# Minibinder variants against a TetR/AcrR family regulator

The target is a TetR/AcrR family transcriptional regulator from Catenibacterium.

Target sequence: MDVNKKTQRNRFTRMCIGEAIVELMKRDSLDKITVSQIAKKAGISRMTYYHYYDSKVNAIEDYLREIIIQYLTEHKKRPKGERFMEYSHILFSIEFFDQYATFFIIMERQGLYSVLVNAVNHFMVELYSDHKDMIYRAYYYAGALLNTFINWEKTGKLVPAQEVAKMISESAPKMP

Starting binder sequence: MKRLNAAEALEALDEAYEFFKRGEIDTSAALRRLLAALDADDTDDDGEFTEVYERAMSYMNRVRDINRRRLQ

Every structure here is computed rather than measured, and each effect on binding reflects how a structure prediction model judges the interface.

## Variant 1

Q: With the starting binder as the template, what comes of tryptophan in place of Leu35 and histidine in place of Asp46?

A: Predicted binding is weaker, so the template stays. Leu35, on binder helix 2, packs against target Phe12, while Asp46, on helix 3, lies near the similarly charged target Asp2. The variant has no reliably modelled pose. Tryptophan may be too bulky here, but neither mutation is tested alone.

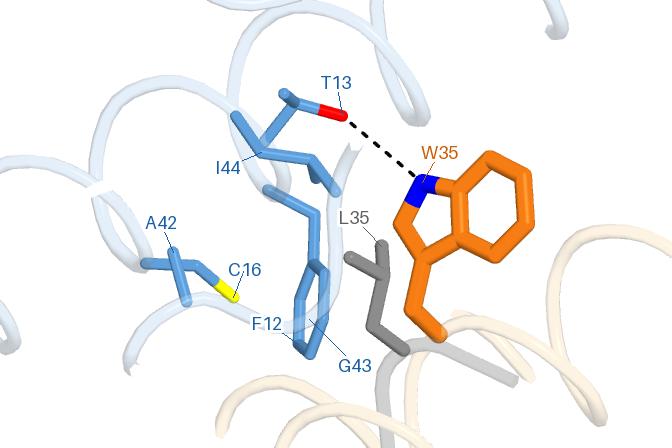
Tryptophan (orange) in place of Leu35 (gray), with target residues including Phe12, Thr13 and Cys16 in blue. These views use one predicted model apiece and draw its polar contacts as dashes; only those that persist from model to model count as bonds in the text.

## Variant 2

Q: How does the binder fare with glutamine in place of Arg62 and glutamate in place of Leu71?

A: Predicted binding strengthens, and both helix 3 mutations enter the template. Position 62 has no stable target contact before or after. Leu71 only grazes target Lys26, whereas glutamate packs against it and forms a salt bridge. That pairing plausibly outweighs the like charge of nearby target Glu23 and a lost hydrogen bond from binder Arg68 to the target's Asp98 backbone, although the mutations' effects cannot be separated.

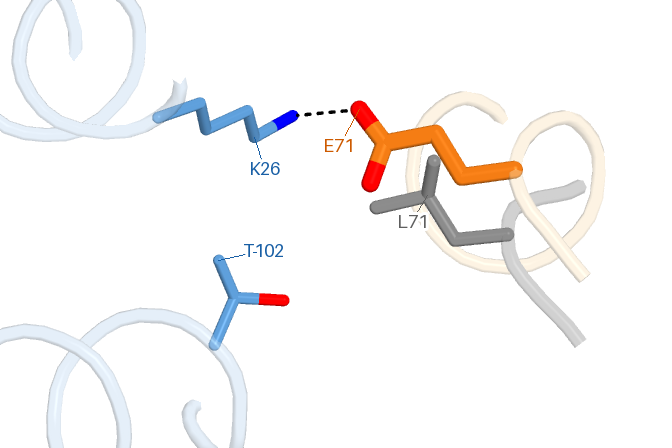
Glutamate in place of Leu71, with target Lys26 and Thr102.

## Variant 3

Q: What does methionine in place of Asp39 do on helix 2?

A: It gives stronger predicted binding and is carried forward. Aspartate forms a salt bridge with target Arg9; methionine instead lies against that arginine and makes a backbone hydrogen bond to it. Binder Leu38 and Phe49 also gain packing on Arg9. Covering the arginine's long side chain seems more useful here than pairing with its charge.

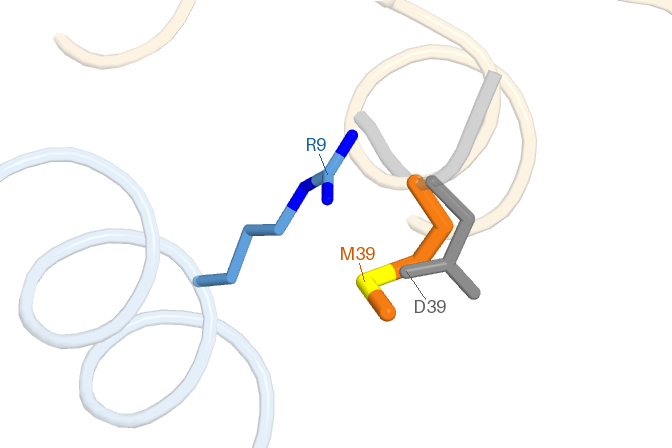
Methionine in place of Asp39, with target Arg9.

## Variant 4

Q: What happens with leucine in place of Ala56 on helix 3?

A: Predicted binding is much weaker, and alanine stays. Its methyl group rests against target Phe12, while the leucine variant cannot be placed with confidence. The likely reason is too little room for a larger side chain.

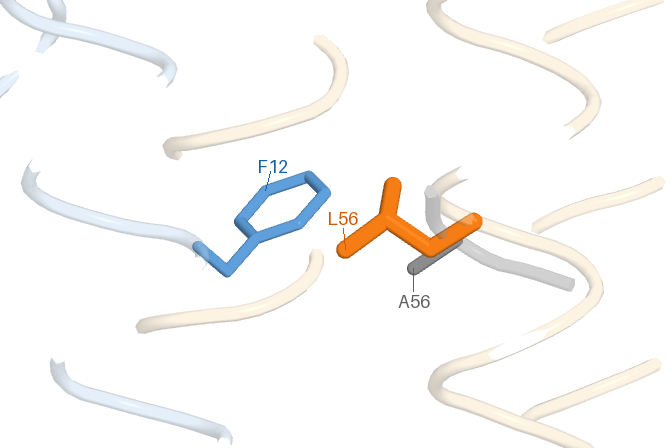
Leucine in place of Ala56 beside target Phe12, with the variant overlaid on the template's pose.

## Variant 5

Q: How does tyrosine in place of Leu38 affect the binder?

A: This mutation greatly weakens predicted binding and is dropped. From helix 2, Leu38 packs against target Arg9 and Phe12 and makes a backbone hydrogen bond to Arg9. No dependable pose emerges with tyrosine, whose hydroxyl-tipped ring may be too long or polar for the site.

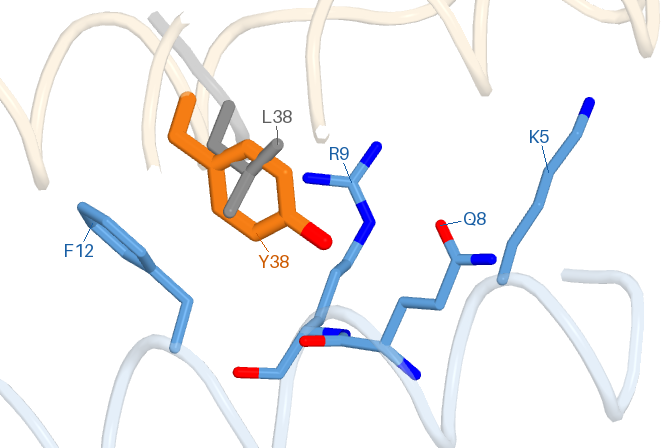
Tyrosine in place of Leu38, with target Lys5, Gln8, Arg9 and Phe12.

## Variant 6

Q: What about serine in place of Leu38?

A: Predicted binding is far weaker, so the template keeps leucine. The variant's placement is uncertain, but a small polar side chain presumably cannot replace leucine's nonpolar contact with target Arg9 and Phe12.

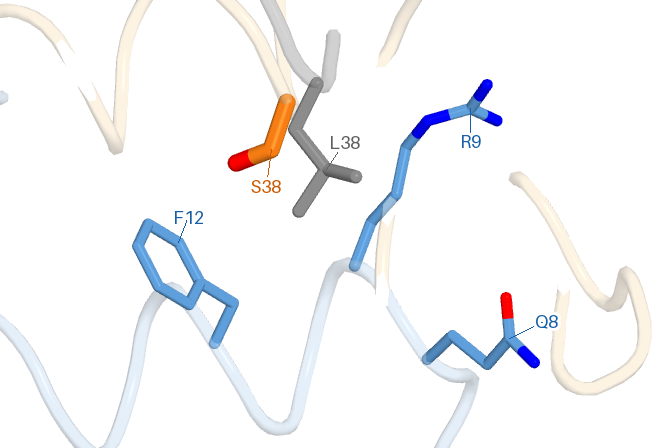
Serine in place of Leu38, with target Gln8, Arg9 and Phe12.

## Variant 7

Q: What follows from histidine in place of Leu34 and arginine in place of Met39, both on helix 2?

A: The pair makes predicted binding much weaker, and neither is kept. In the template, Leu34 touches target Phe12 and Met39 lies against target Arg9. The variant lacks a trustworthy pose. Histidine may be too polar beside Phe12, or arginine may repel Arg9, and either could account for the result.

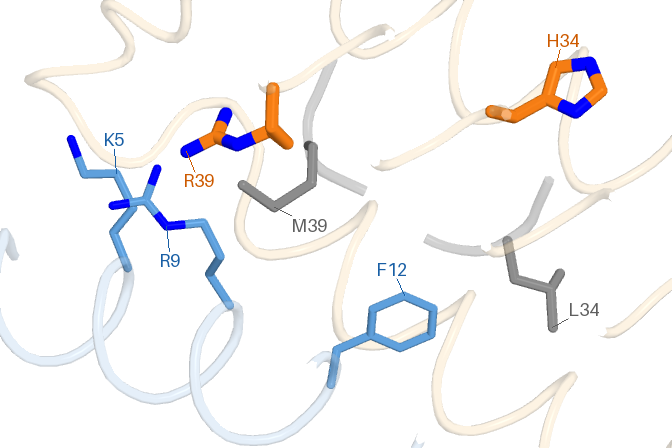
Histidine in place of Leu34 and arginine in place of Met39, with target Lys5, Arg9 and Phe12.

## Variant 8

Q: What is the effect of phenylalanine in place of Thr27 on helix 2?

A: Predicted binding becomes much stronger, making this the new template. Threonine hardly reaches target Glu23, but the ring packs against both Glu19 and Glu23, probably using their methylene groups as a nonpolar surface. Binder Leu31 gains contact with Glu19, and binder Arg32 gains packing on target Lys41 and a hydrogen bond to its backbone. These gains appear to outweigh losing binder Met60's contact with Glu19 and binder Arg64's hydrogen bond to the target's Gln99 backbone.

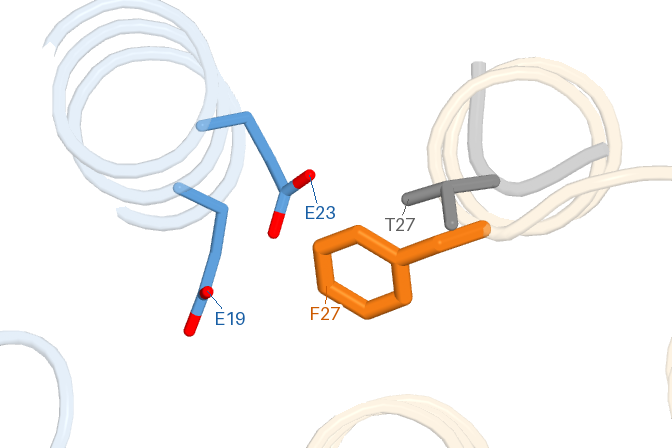
Phenylalanine in place of Thr27, with target Glu19 and Glu23.

## Variant 9

Q: How does glutamine in place of Met39 fare?

A: Much weaker predicted binding leaves methionine in the template. Glutamine holds no lasting target contact, giving up the packing and backbone hydrogen bond with target Arg9. Binder Leu38 also loses its packing on Arg9, binder Asp41 its backbone hydrogen bond to Arg9, and binder Leu35 its contact with target Cys16. Since glutamine is similar in size, methionine's nonpolar character is probably what matters.

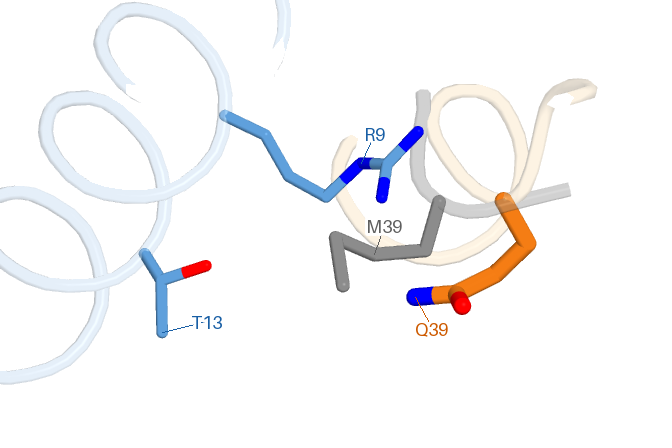
Glutamine in place of Met39, with target Arg9 and Thr13.

## Variant 10

Q: What does aspartate in place of Thr43 do in the loop between binder helices 2 and 3?

A: It sharply weakens predicted binding and is not retained. Thr43 makes a backbone hydrogen bond to target Lys5, which aspartate merely brushes despite its opposite charge. Farther away, binder Arg32 loses its hold on target Lys41, and binder Leu38 stops packing against target Arg9. The loop may help seat the neighbouring helix.

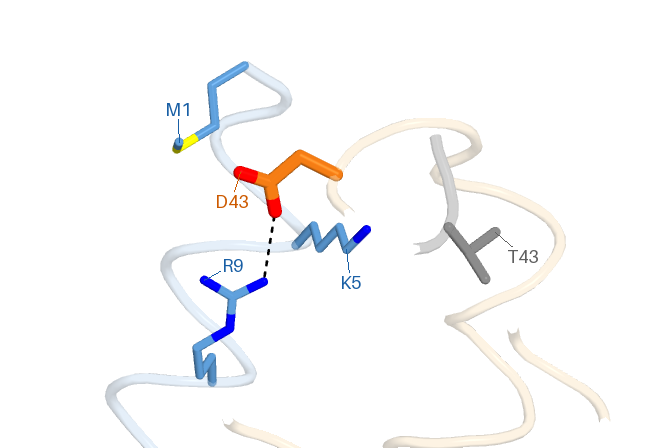
Aspartate in place of Thr43, with target Met1, Lys5 and Arg9, and the template overlaid on the new pose.

## Variant 11

Q: What comes of proline in place of Arg68 on helix 3?

A: Predicted binding is far weaker, and arginine remains. Arg68 forms a salt bridge with target Asp98, though it also sits near the positive target Lys157. Proline makes no consistent contact and the pose shifts, separating binder Ser28 from target Lys41 and binder Leu35 from target Cys16. Both the missing salt bridge and proline's tendency to disrupt helices could contribute.

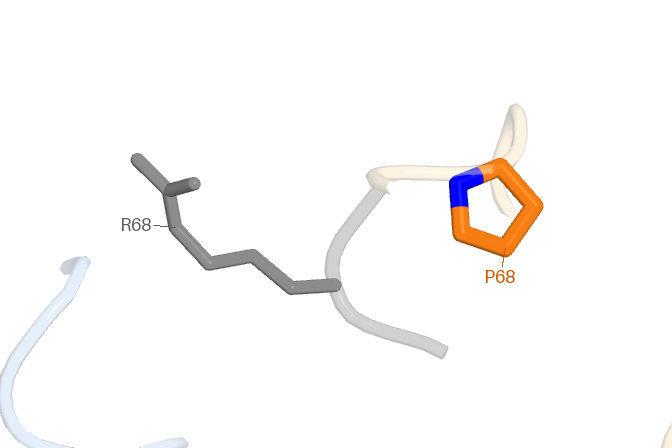
Proline in place of Arg68, with the template overlaid on the new pose and no target residue near enough to draw.

## Variant 12

Q: What happens with phenylalanine in place of Leu38 and asparagine in place of Met39?

A: Together they weaken predicted binding, so the template is unchanged. Phenylalanine preserves leucine's contacts and adds target Gln8, while asparagine only skims target Arg9 and Thr13. Elsewhere, backbone hydrogen bonding to target Lys5 moves from binder Asp41 and Thr43 to Asp44. Binder Leu34 leaves target Phe12, as binder Leu31 and Met60 gain contact with target Cys16 and Glu19, respectively. Losing methionine's packing on Arg9 is a plausible cause, but neither mutation is isolated.

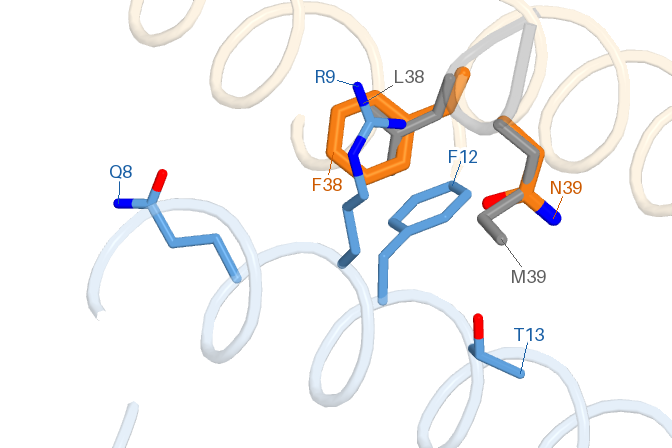
Phenylalanine in place of Leu38 and asparagine in place of Met39, with target Gln8, Arg9, Phe12 and Thr13.

## Variant 13

Q: How does the binder respond to isoleucine in place of Leu35?

A: Its predicted binding is much weaker, and leucine stays. Leu35 touches target Phe12, Thr13 and Cys16; isoleucine misses Thr13. Binder Leu31 loses target Glu19, and contact with target Lys41 passes from binder Arg32 to new interactions through Phe27 and Ser28. Branching closer to the backbone may alter how helix 2 settles on the target.

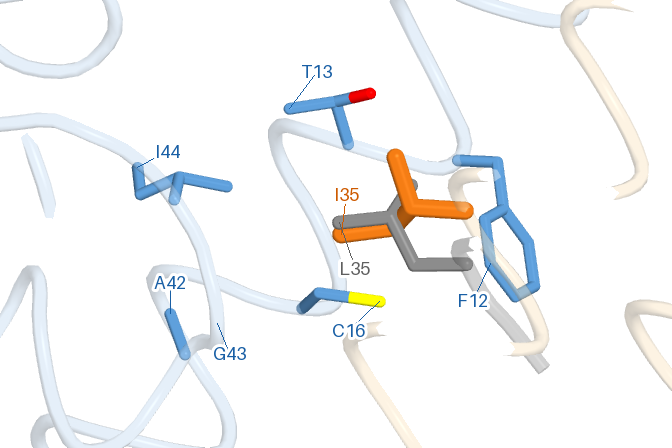
Isoleucine in place of Leu35, with target residues including Phe12, Thr13 and Cys16.

## Variant 14

Q: What about isoleucine in place of Phe49 on helix 3?

A: Predicted binding weakens greatly, so phenylalanine is kept. Its ring lies against target Lys5, Gln8 and Arg9, whereas the variant finds no convincing pose. Isoleucine is also hydrophobic but probably lacks the breadth to span these residues.

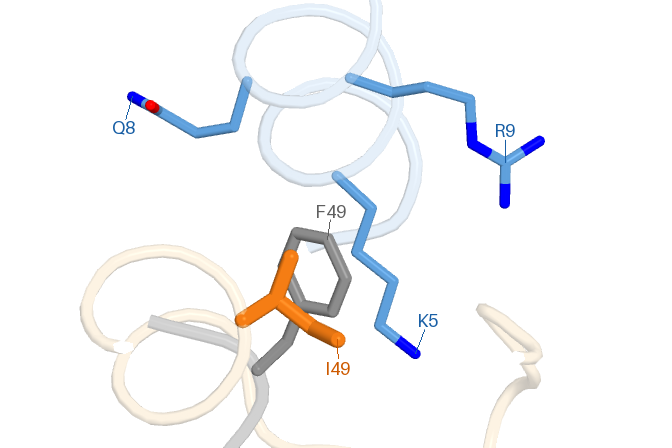
Isoleucine in place of Phe49, with target Lys5, Gln8 and Arg9.

## Variant 15

Q: What is the effect of methionine in place of Arg64 on helix 3?

A: The result is much weaker predicted binding, and the template stands. Both side chains pack against target Glu19 and Tyr100, but only arginine forms a salt bridge with Glu19. This suggests that the charge is important here.

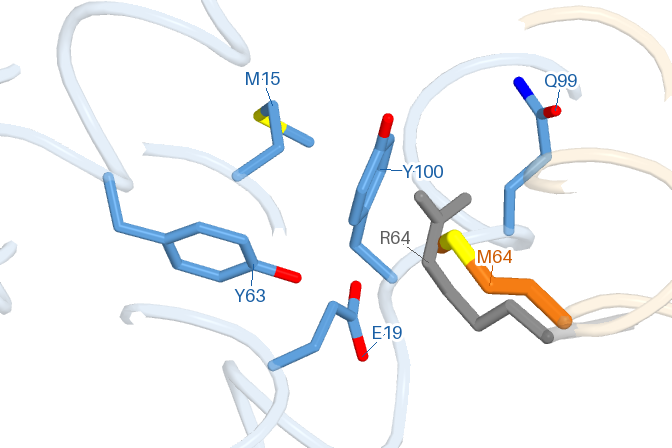
Methionine in place of Arg64, with target residues including Glu19 and Tyr100.

## Variant 16

Q: What follows from tyrosine in place of Arg64?

A: Predicted binding is far weaker, and the mutation is set aside. The pose is too uncertain to assign contacts. Tyrosine cannot supply the salt bridge to target Glu19, and its rigid ring may fit poorly beside target Tyr100.

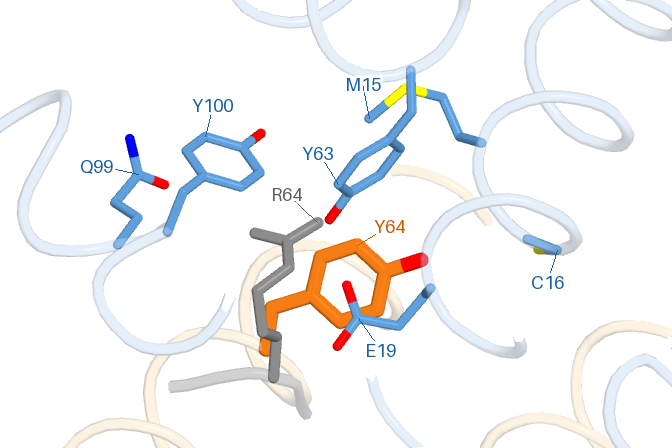
Tyrosine in place of Arg64, with target residues including Met15, Glu19 and Tyr100.

## The final design and what the predictions favor

Variant 8 ranks highest, with a confidently modelled interface and much stronger predicted binding than the start. It carries phenylalanine in place of Thr27, methionine in place of Asp39, glutamine in place of Arg62 and glutamate in place of Leu71.

Final binder sequence: MKRLNAAEALEALDEAYEFFKRGEIDFSAALRRLLAALMADDTDDDGEFTEVYERAMSYMNQVRDINRRREQ

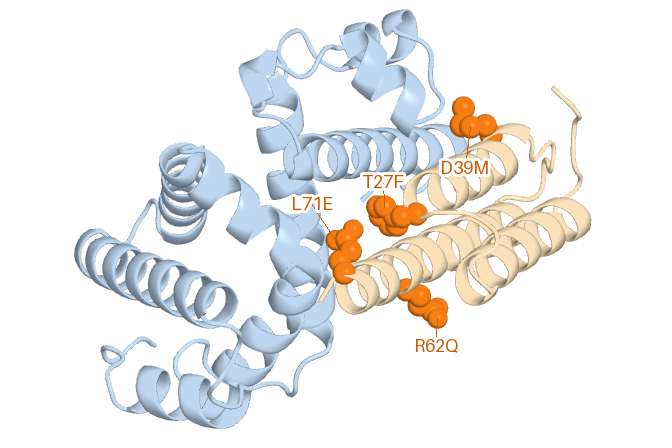
The final complex, with the target pale blue, the binder pale orange and side chains that differ from the start as orange spheres.

The predictions favor a closely fitted nonpolar surface around target Phe12, formed by binder Leu34, Leu35, Leu38, Ala56, Met57 and Met60. They also favor hydrophobic packing along the target's long charged side chains: binder Met39 and Phe49 against Arg9, and binder Phe27 against Glu19 and Glu23.

Around this core, the preferred salt bridges join binder Arg64 to target Glu19, binder Arg68 to target Asp98 and, less certainly, binder Glu71 to target Lys26. In the binder's loop, Thr43 is favored, with its backbone hydrogen bond to target Lys5.

In the binder, the predictions argue against extra bulk at 56, isoleucine at 35 or 49, serine or tyrosine at 38, polar side chains at 39, aspartate at 43, uncharged replacements at 64 and proline at 68.